Target, rat beta-crystallin B2: ASDHQTQAGKPQPLNPKIIIFEQENFQGHSHELSGPCPNLKETGMEKAGSVLVQAGPWVGYEQANCKGEQFVFEKGEYPRWDSWTSSRRTDSLSSLRPIKVDSQEHKIILYENPNFTGKKMEIVDDDVPSFHAHGYQEKVSSVRVQSGTWVGYQYPGYRGLQYLLEKGDYKDNSDFGAPHPQVQSVRRIRDMQWHQRGAFHPSS

Starting minibinder: MRFGRLSRRERRAARRIIERLFKAGLRIAEAAGVDRGNLEKLQEYVDVFAEDRDDDLEFHFDLLESFLADVARALRQ

Computed backbone of the complex, before any changes:
Amino acid sequence: ASDHQTQAGKPQPLNPKIIIFEQENFQGHSHELSGPCPNLKETGMEKAGSVLVQAGPWVGYEQANCKGEQFVFEKGEYPRWDSWTSSRRTDSLSSLRPIKVDSQEHKIILYENPNFTGKKMEIVDDDVPSFHAHGYQEKVSSVRVQSGTWVGYQYPGYRGLQYLLEKGDYKDNSDFGAPHPQVQSVRRIRDMQWHQRGAFHPSS
Amino acid sequence: MRFGRLSRRERRAARRIIERLFKAGLRIAEAAGVDRGNLEKLQEYVDVFAEDRDDDLEFHFDLLESFLADVARALRQ
């Protein structure tokens, strides 16, 4: 199937590498990927218990074929399913691909209405942890990523559902995978930083 | 940091105030007849606050502000 291909012919992180473990805390059978995987079940994986990103970043999806809830995996350790989501809506991870990182100037425009209309907020080389505190109180229905790679979040403080925003145009919220036009924080992708979720581990 | 000077006791009191404001906002929306879909979205804010285990008053305050903005928007309808 097409999900055995390691490259899609598009710009990709140099030498991407992610390891999925079937149990928590990097235990159990492991599955190493270096390219897109449209269906993790075809690798023989039954469940993702923990994730190690050695070279990324990657985006994971609840469903096969890059559908459903999105999980951003930056370089670092994810020892439990709740380390890659704060929404707590699902523990399913069914597909993965490398993120298309644009590491130049980061410029994004978020719009109130679909098709890039209404009130807008333009952000250049910055992270906005609270749209309301930044003076933007409107919905976000369309997004234009002029440069850089971004992650939008349902709530302030980079909480809730996650929406990967790669370079390009998103004419409505379904285009960036959001069930509602609600984005209340946005940050730039962290492709060079070691990222550690759940720094407090259960002992043993 | 906006709340860094607060004592532990003061931070607990601030959290209780924030909780009351969430509850008041939801009651106002209910009394105004806000539609069920918008009430469910407003309730999600309250659930996110209630389920949060971190002592992150900055986040709780930012979440409350976003919630109140959405209450105001729903009341304009």
């Amino acid at each position: 199937a097409s999900d055995h291909q390691t490259q899609a012919g598009k710009p990709q992180p140099l030498n991407p590498k992610i390891i999925i473990f079937e149990q928590e805390n990097f235990q159990g059978h492991s599955h190493e990927l270096s390219g897109p995987c449209p269906n993790l079940k075809e690798t023989g994986m039954e469940k993702a218990g923990s994730v190690l990103v050695q070279a990324g970043p990657w985006v994971g999806y609840e469903q096969a074929n890059c559908k459903g809830e999105q999980f951003v995996f930056e370089k670092g350790e994810y020892p439990r399913w709740d380390s890659w989501t704060s929404s707590r809506r699902t523990d399913s991870l069914s597909s993965l691909r490398p993120i298309k990182v644009d590491s130049q100037e980061h410029k994004i425009i978020l719009y109130e209405n679909p098709n890039f209309t209404g009130k807008k907020m333009e952000i250049v080389d910055d992270d906005v942890p609270s749209f309301h505190a930044h003076g933007y109180q409107e919905k976000v229905s369309s997004v234009r990523v002029q440069s850089g790679t971004w992650v939008g979040y349902q709530y302030p403080g980079y909480r809730g559902l996650q929406y990967l925003l790669e370079k390009g145009d998103y004419k409505d919220n379904s285009d960036f995978g959001a069930p509602h036009p609600q984005v209340q924080s946005v940050r730039r992708i962290r492709d060079m930083q070691w990222h550690q979720r759940g720094a407090f581990h259960p002992s043993s | 940091m906006r709340f860094g000077r607060l004592s532990r006791r003061e931070r607990r009191a601030a959290r209780r105030i924030i909780e009351r404001l969430f509850k008041a906002g939801l009651r106002i929306a209910e009394a105004a007849g806000v539609d069920r879909g918008n009430l469910e979205k407003l309730q999600e804010y309250v659930d996110v606050f209630a389920e949060d285990r971190d002592d992150d008053l900055e986040f709780h305050f930012d979440l409350l502000e976003s919630f109140l903005a959405d209450v105001a928007r729903a009341l304009r309808q």

All structures and changes in binding described here were computed, not measured.

## Trial 1

The binder edits were tyrosine 45 to histidine, phenylalanine 59 to threonine, glutamate 65 to threonine and alanine 69 to serine. Tyr45 had contacted target Tyr155 and Gln184, Phe59 target Pro156 and Arg159, and the other two target His132.

The set was predicted to be neutral and was not kept. His45 lost Gln184 and Thr59 exchanged Pro156 for target Gly157, losses perhaps offset by a new salt bridge from binder Glu51 to target Arg88.

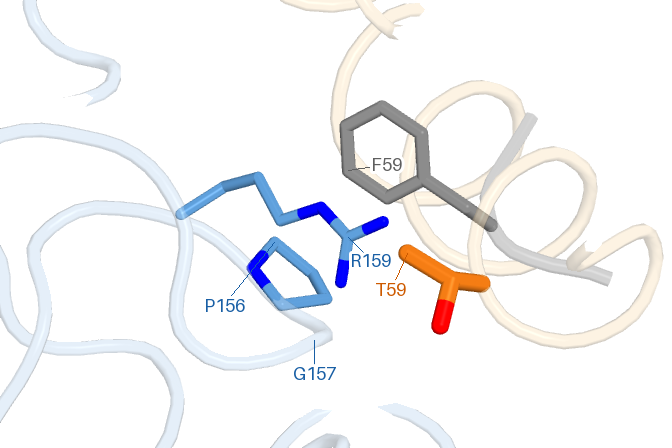
Phenylalanine 59 (old side chain, gray) to threonine (new, orange), with target Pro156, Gly157 and Arg159 (blue). Here and below, any dashes link polar atoms that lie close in one sampled model; some don't hold up in repeat predictions, and the text doesn't count them.

## Trial 2

This trial changed lysine 41 to isoleucine, valine 48 to glutamate, glutamate 51 to serine and phenylalanine 61 to valine. Lys41 had grazed target His180 and Gln182, Val48 had rested against target Tyr155, and the others lacked stable contacts.

Predicted to be beneficial, the variant became the parent sequence. Ile41 packed against His180 and Glu48 retained Tyr155, while binder Glu44 gained hydrogen bonds to target Gln154 and Tyr155, and binder Ser66 to target Gln184. Nonpolar packing at His180 may have improved the fit, but no edit was isolated.

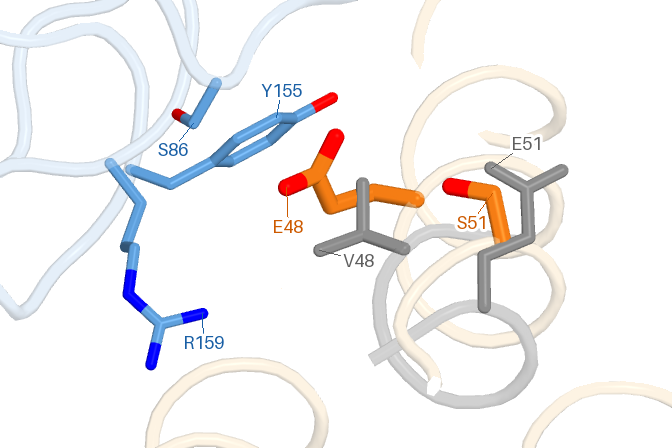
Valine 48 to glutamate and glutamate 51 to serine, with target Ser86, Tyr155 and Arg159.

## Trial 3

The edits were glutamate 40 to histidine, phenylalanine 59 to aspartate, aspartate 62 to tyrosine and serine 66 to tyrosine. Glu40 had no steady partner; Phe59 had touched target Pro156 and Arg159, Asp62 target Pro156, and Ser66 target Gln184.

The combination was predicted to be deleterious and was discarded. Both tyrosines found contacts around target His132 and Pro156, and Asp59 paired with Arg159, but binder Ile41 and Glu44 lost interactions. The bulkier third helix may have displaced the second.

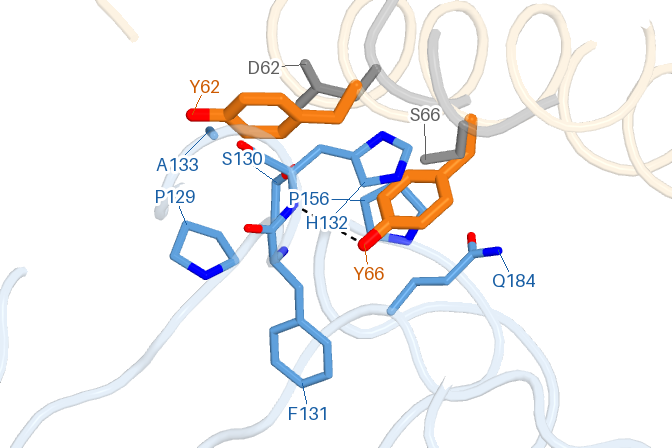
Serine 66 and aspartate 62 to tyrosine, with target Pro129 through Ala133, Pro156 and Gln184.

## Trial 4

Aspartate 54, a binder loop residue without a stable target contact, was changed to phenylalanine.

The edit was predicted to be slightly beneficial and entered the parent sequence. Phe54 made no stable contact either, leaving the gain unexplained.

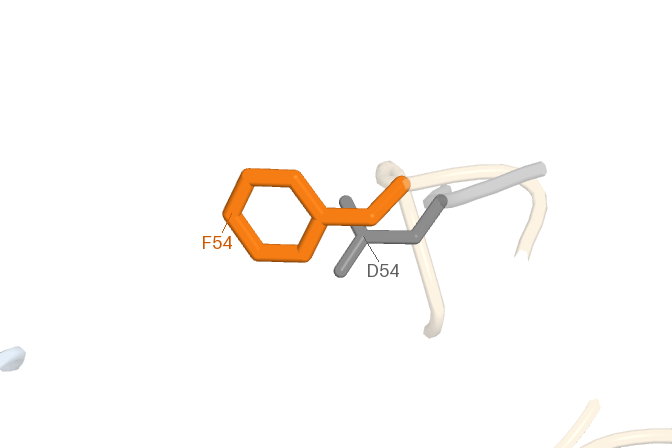
Aspartate 54 to phenylalanine, with no target residue near enough to draw.

## Trial 5

Binder aspartate 62, which lay against target Pro156, was changed to glutamate.

This was predicted to be deleterious, so aspartate stayed. Glu62 still reached Pro156, but packing was lost between binder Tyr45, Phe59 and Glu65 and target Gln184, Pro156 and His132, respectively. With charge unchanged, the extra length probably disturbed the fit.

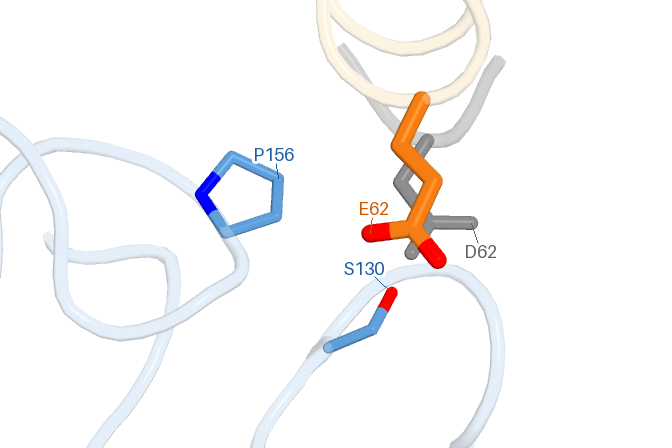
Aspartate 62 to glutamate, with target Ser130 and Pro156.

## Trial 6

This trial combined phenylalanine 59 to aspartate, leucine 63 to phenylalanine, serine 66 to tryptophan and arginine 73 to asparagine. On the target, Phe59 had contacted Pro156 and Arg159, Leu63 had touched Tyr155, and Ser66 and Arg73 had hydrogen-bonded to Gln184 and the Gln137 backbone, respectively.

The set was predicted to be strongly deleterious and was dropped. The binder could not be placed reliably, so crowding by the larger rings was only a possible cause.

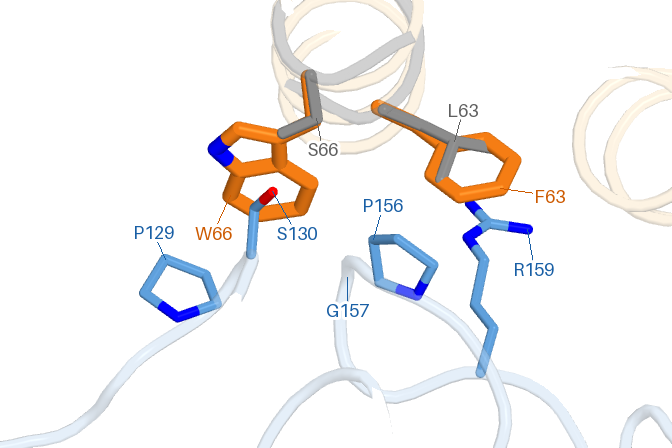
Serine 66 to tryptophan and leucine 63 to phenylalanine, with the parent superimposed on the new pose near target Pro129, Ser130, Pro156 and Arg159.

## Trial 7

The edits were glutamate 48 to isoleucine, phenylalanine 59 to glutamate, leucine 63 to phenylalanine and arginine 73 to asparagine. Glu48 and Leu63 had touched target Tyr155, Phe59 target Pro156 and Arg159, and Arg73 target Gln137.

A strongly deleterious effect was predicted, and the parent sequence stood. The binding arrangement was again uncertain. Both this trial and the preceding one put an acid at position 59 alongside Phe63 and Asn73, casting suspicion on that group.

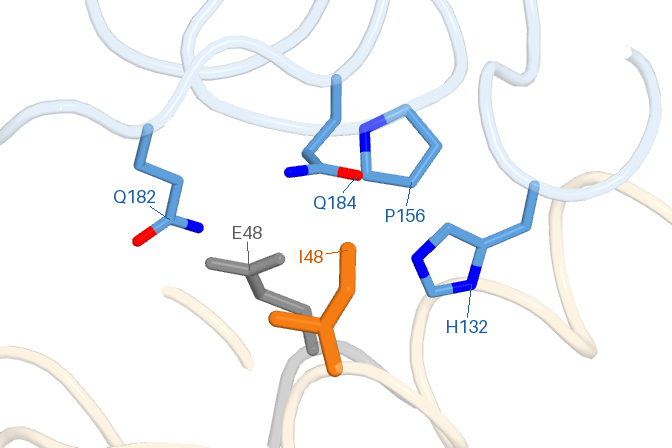
Glutamate 48 to isoleucine, with the parent superimposed on the new pose near target His132, Pro156, Gln182 and Gln184.

## Trial 8

Binder glutamate 65, which leaned on target His132, was changed to lysine.

The charge reversal was predicted to be neutral and was not adopted. Lys65 touched the same histidine, suggesting that packing there depended little on charge.

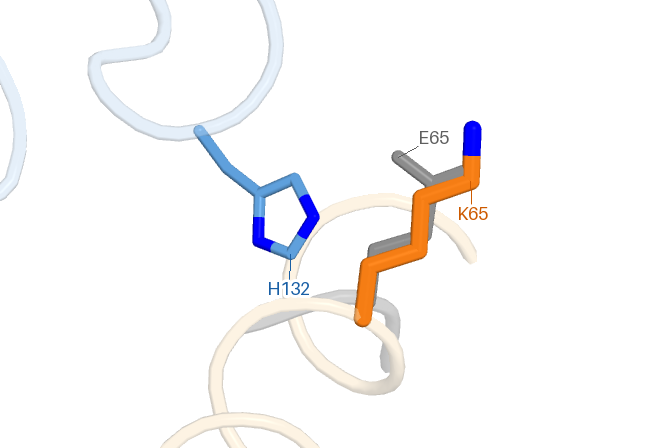
Glutamate 65 to lysine, with target His132.

## Trial 9

This trial changed glycine 37 to glutamate, aspartate 62 to glutamate, alanine 69 to glycine and aspartate 70 to alanine. Gly37 had no steady partner, and Asp62 had touched target Pro156. Ala69 had brushed target His132 and Gln137, and Asp70 target Gln182 and Gln184.

Predicted to be slightly deleterious, the variant was set aside. Glu37 hydrogen-bonded to target His180, but binder Tyr45 and Phe59 lost packing, as with Glu62 alone. That cost may have masked a gain.

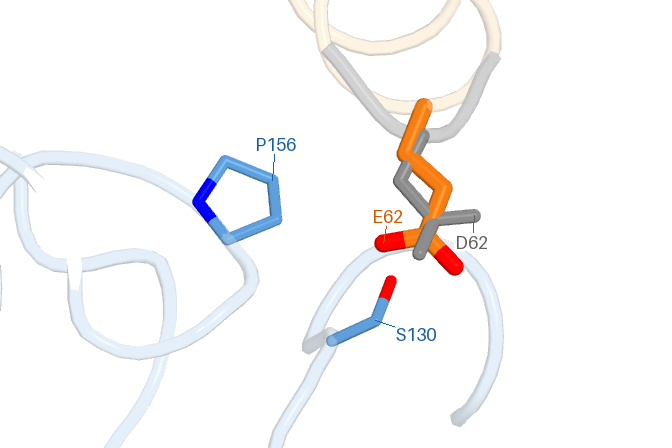
Aspartate 62 to glutamate, beside target Ser130 and Pro156.

## Trial 10

Binder tyrosine 45 was changed to asparagine. It had packed against target Tyr155 and Gln184 and hydrogen-bonded to target Gln182 and Gln184.

The edit was predicted to be strongly deleterious and was rejected. Asn45 kept only the Gln182 bond, probably because a short amide could not replace the ring's surface and reach.

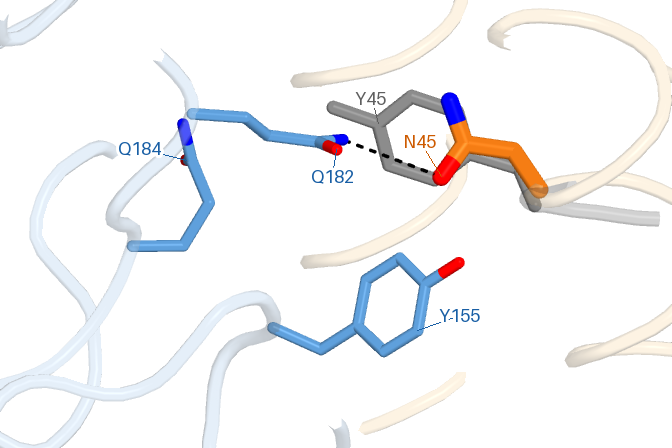
Tyrosine 45 to asparagine, with target Tyr155, Gln182 and Gln184.

## Trial 11

The edits were alanine 31 to serine, valine 34 to alanine, glycine 37 to glutamate and glutamate 65 to lysine. Only Glu65 had a steady partner, target His132.

Together they were predicted to be slightly beneficial and joined the parent sequence. Lys65 retained His132, while Glu37, on the second helix, packed against and hydrogen-bonded to target His180. Glycine lacks a side chain for such contacts, making Glu37 a plausible, though not isolated, contributor.

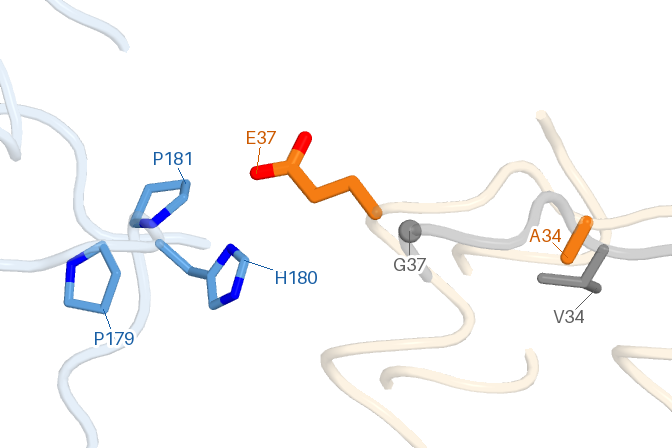
Glycine 37 to glutamate and valine 34 to alanine, with target Pro179, His180 and Pro181.

## Trial 12

This trial combined tyrosine 45 to leucine, aspartate 56 to threonine, alanine 69 to threonine and arginine 73 to tyrosine. Tyr45 had engaged target Tyr155, Gln182 and Gln184, and Asp56 target Arg159. Ala69 had grazed target His132 and Gln137, and Arg73 had contacted target Gln137 and Lys139.

The prediction was strongly deleterious, and none was retained. Leu45 and Tyr73 preserved packing without the hydrogen bonds, Thr56 lost the salt bridge, and binder Glu37 lost its bond to target His180. These polar losses likely outweighed the added contacts, including Thr69 against His132.

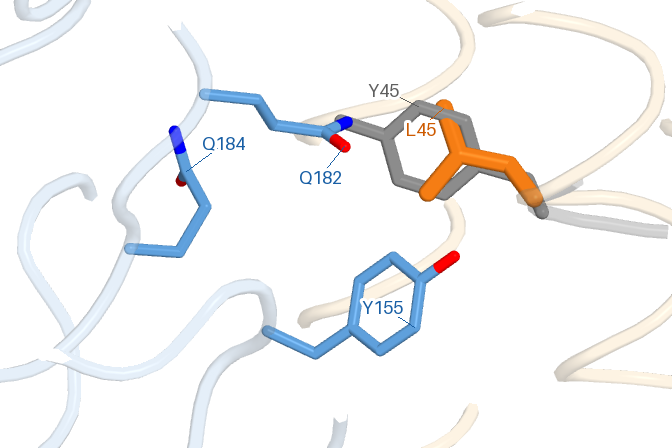
Tyrosine 45 to leucine, with target Tyr155, Gln182 and Gln184.

## Trial 13

Binder glutamate 37, which packed against and hydrogen-bonded to target His180, was changed to serine.

Serine was predicted to be deleterious, so glutamate remained. Ser37 scarcely reached His180, supporting a role for glutamate's length and possibly its charge.

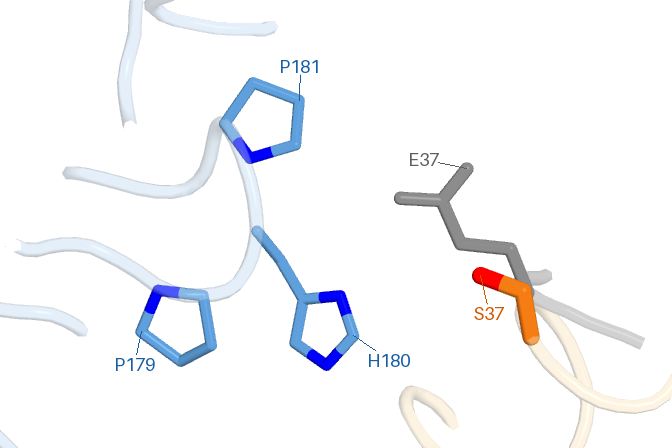
Glutamate 37 to serine, with target Pro179, His180 and Pro181.

## Trial 14

The edits were glutamate 40 to serine, isoleucine 41 to glutamine, tyrosine 45 to histidine and lysine 65 to glutamine. Ile41 and, marginally, Glu40 had touched target His180; Tyr45 had engaged target Tyr155, Gln182 and Gln184, and Lys65 target His132.

The variant was predicted to be strongly deleterious and was discarded. His45, Gln41 and Gln65 kept those partners, and Gln41 added target Lys139, although binder Glu37 lost its hydrogen bond and binder Arg53 approached the like-charged target Arg80. The contacts did not fully explain so large a decline.

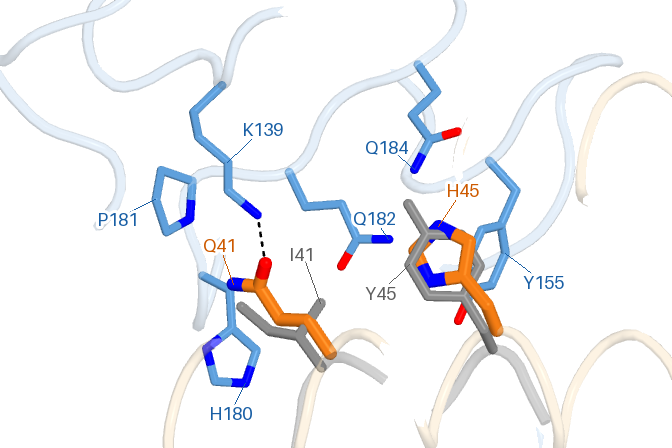
Tyrosine 45 to histidine and isoleucine 41 to glutamine, with target Lys139, Tyr155, His180, Gln182 and Gln184.

## Trial 15

Binder valine 46, which had no lasting target contact, was changed to isoleucine.

A neutral effect was predicted, leaving the parent sequence unchanged. Ile46 also stayed out of the interface, which probably explained the tolerance.

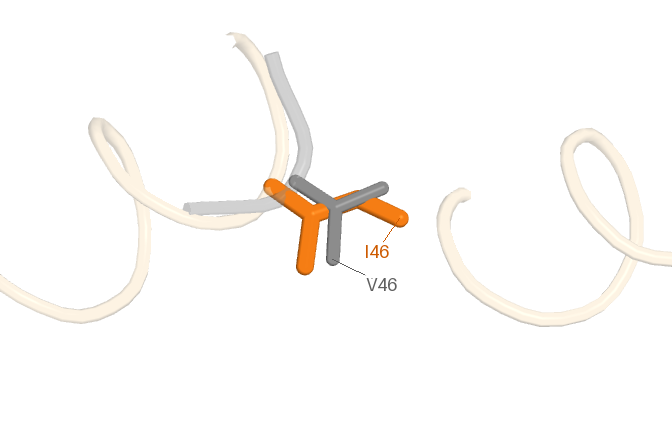
Valine 46 to isoleucine, with no target residue near enough to draw.

## Final design and target preferences

The best design carried the edits of trials 2, 4 and 11 and was predicted to bind far better than the start.

Final sequence: MRFGRLSRRERRAARRIIERLFKAGLRIAESAGADRENLEILQEYVDEFASDRFDDLEFHVDLLKSFLADVARALRQ

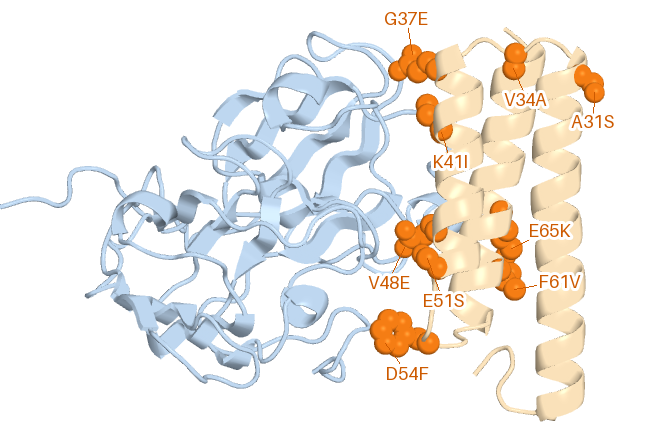
The final complex, with the target pale blue, the binder pale orange and side chains differing from the start as orange spheres.

The predictions favored a binder that presented its second and third helices to target Tyr155 and Pro156. Single edits gave the clearest support to three binder residues: Tyr45, an aromatic ring against Tyr155 with hydrogen bonds to target Gln182 and Gln184; Glu37, long enough to reach target His180; and the short Asp62 beside Pro156.

Combined edits less directly favored nonpolar binder Ile41, Phe59 and Leu63, a small polar Ser66, an acidic Asp56 joining Asp52 at target Arg159, and Arg73 at the target Gln137 backbone. Binder position 65 accepted either charge. The predictions argued against removing the ring at 45, shortening 37 or lengthening 62, and against combining an acid at 59 with bulky aromatics on the third helix, even when these added contacts.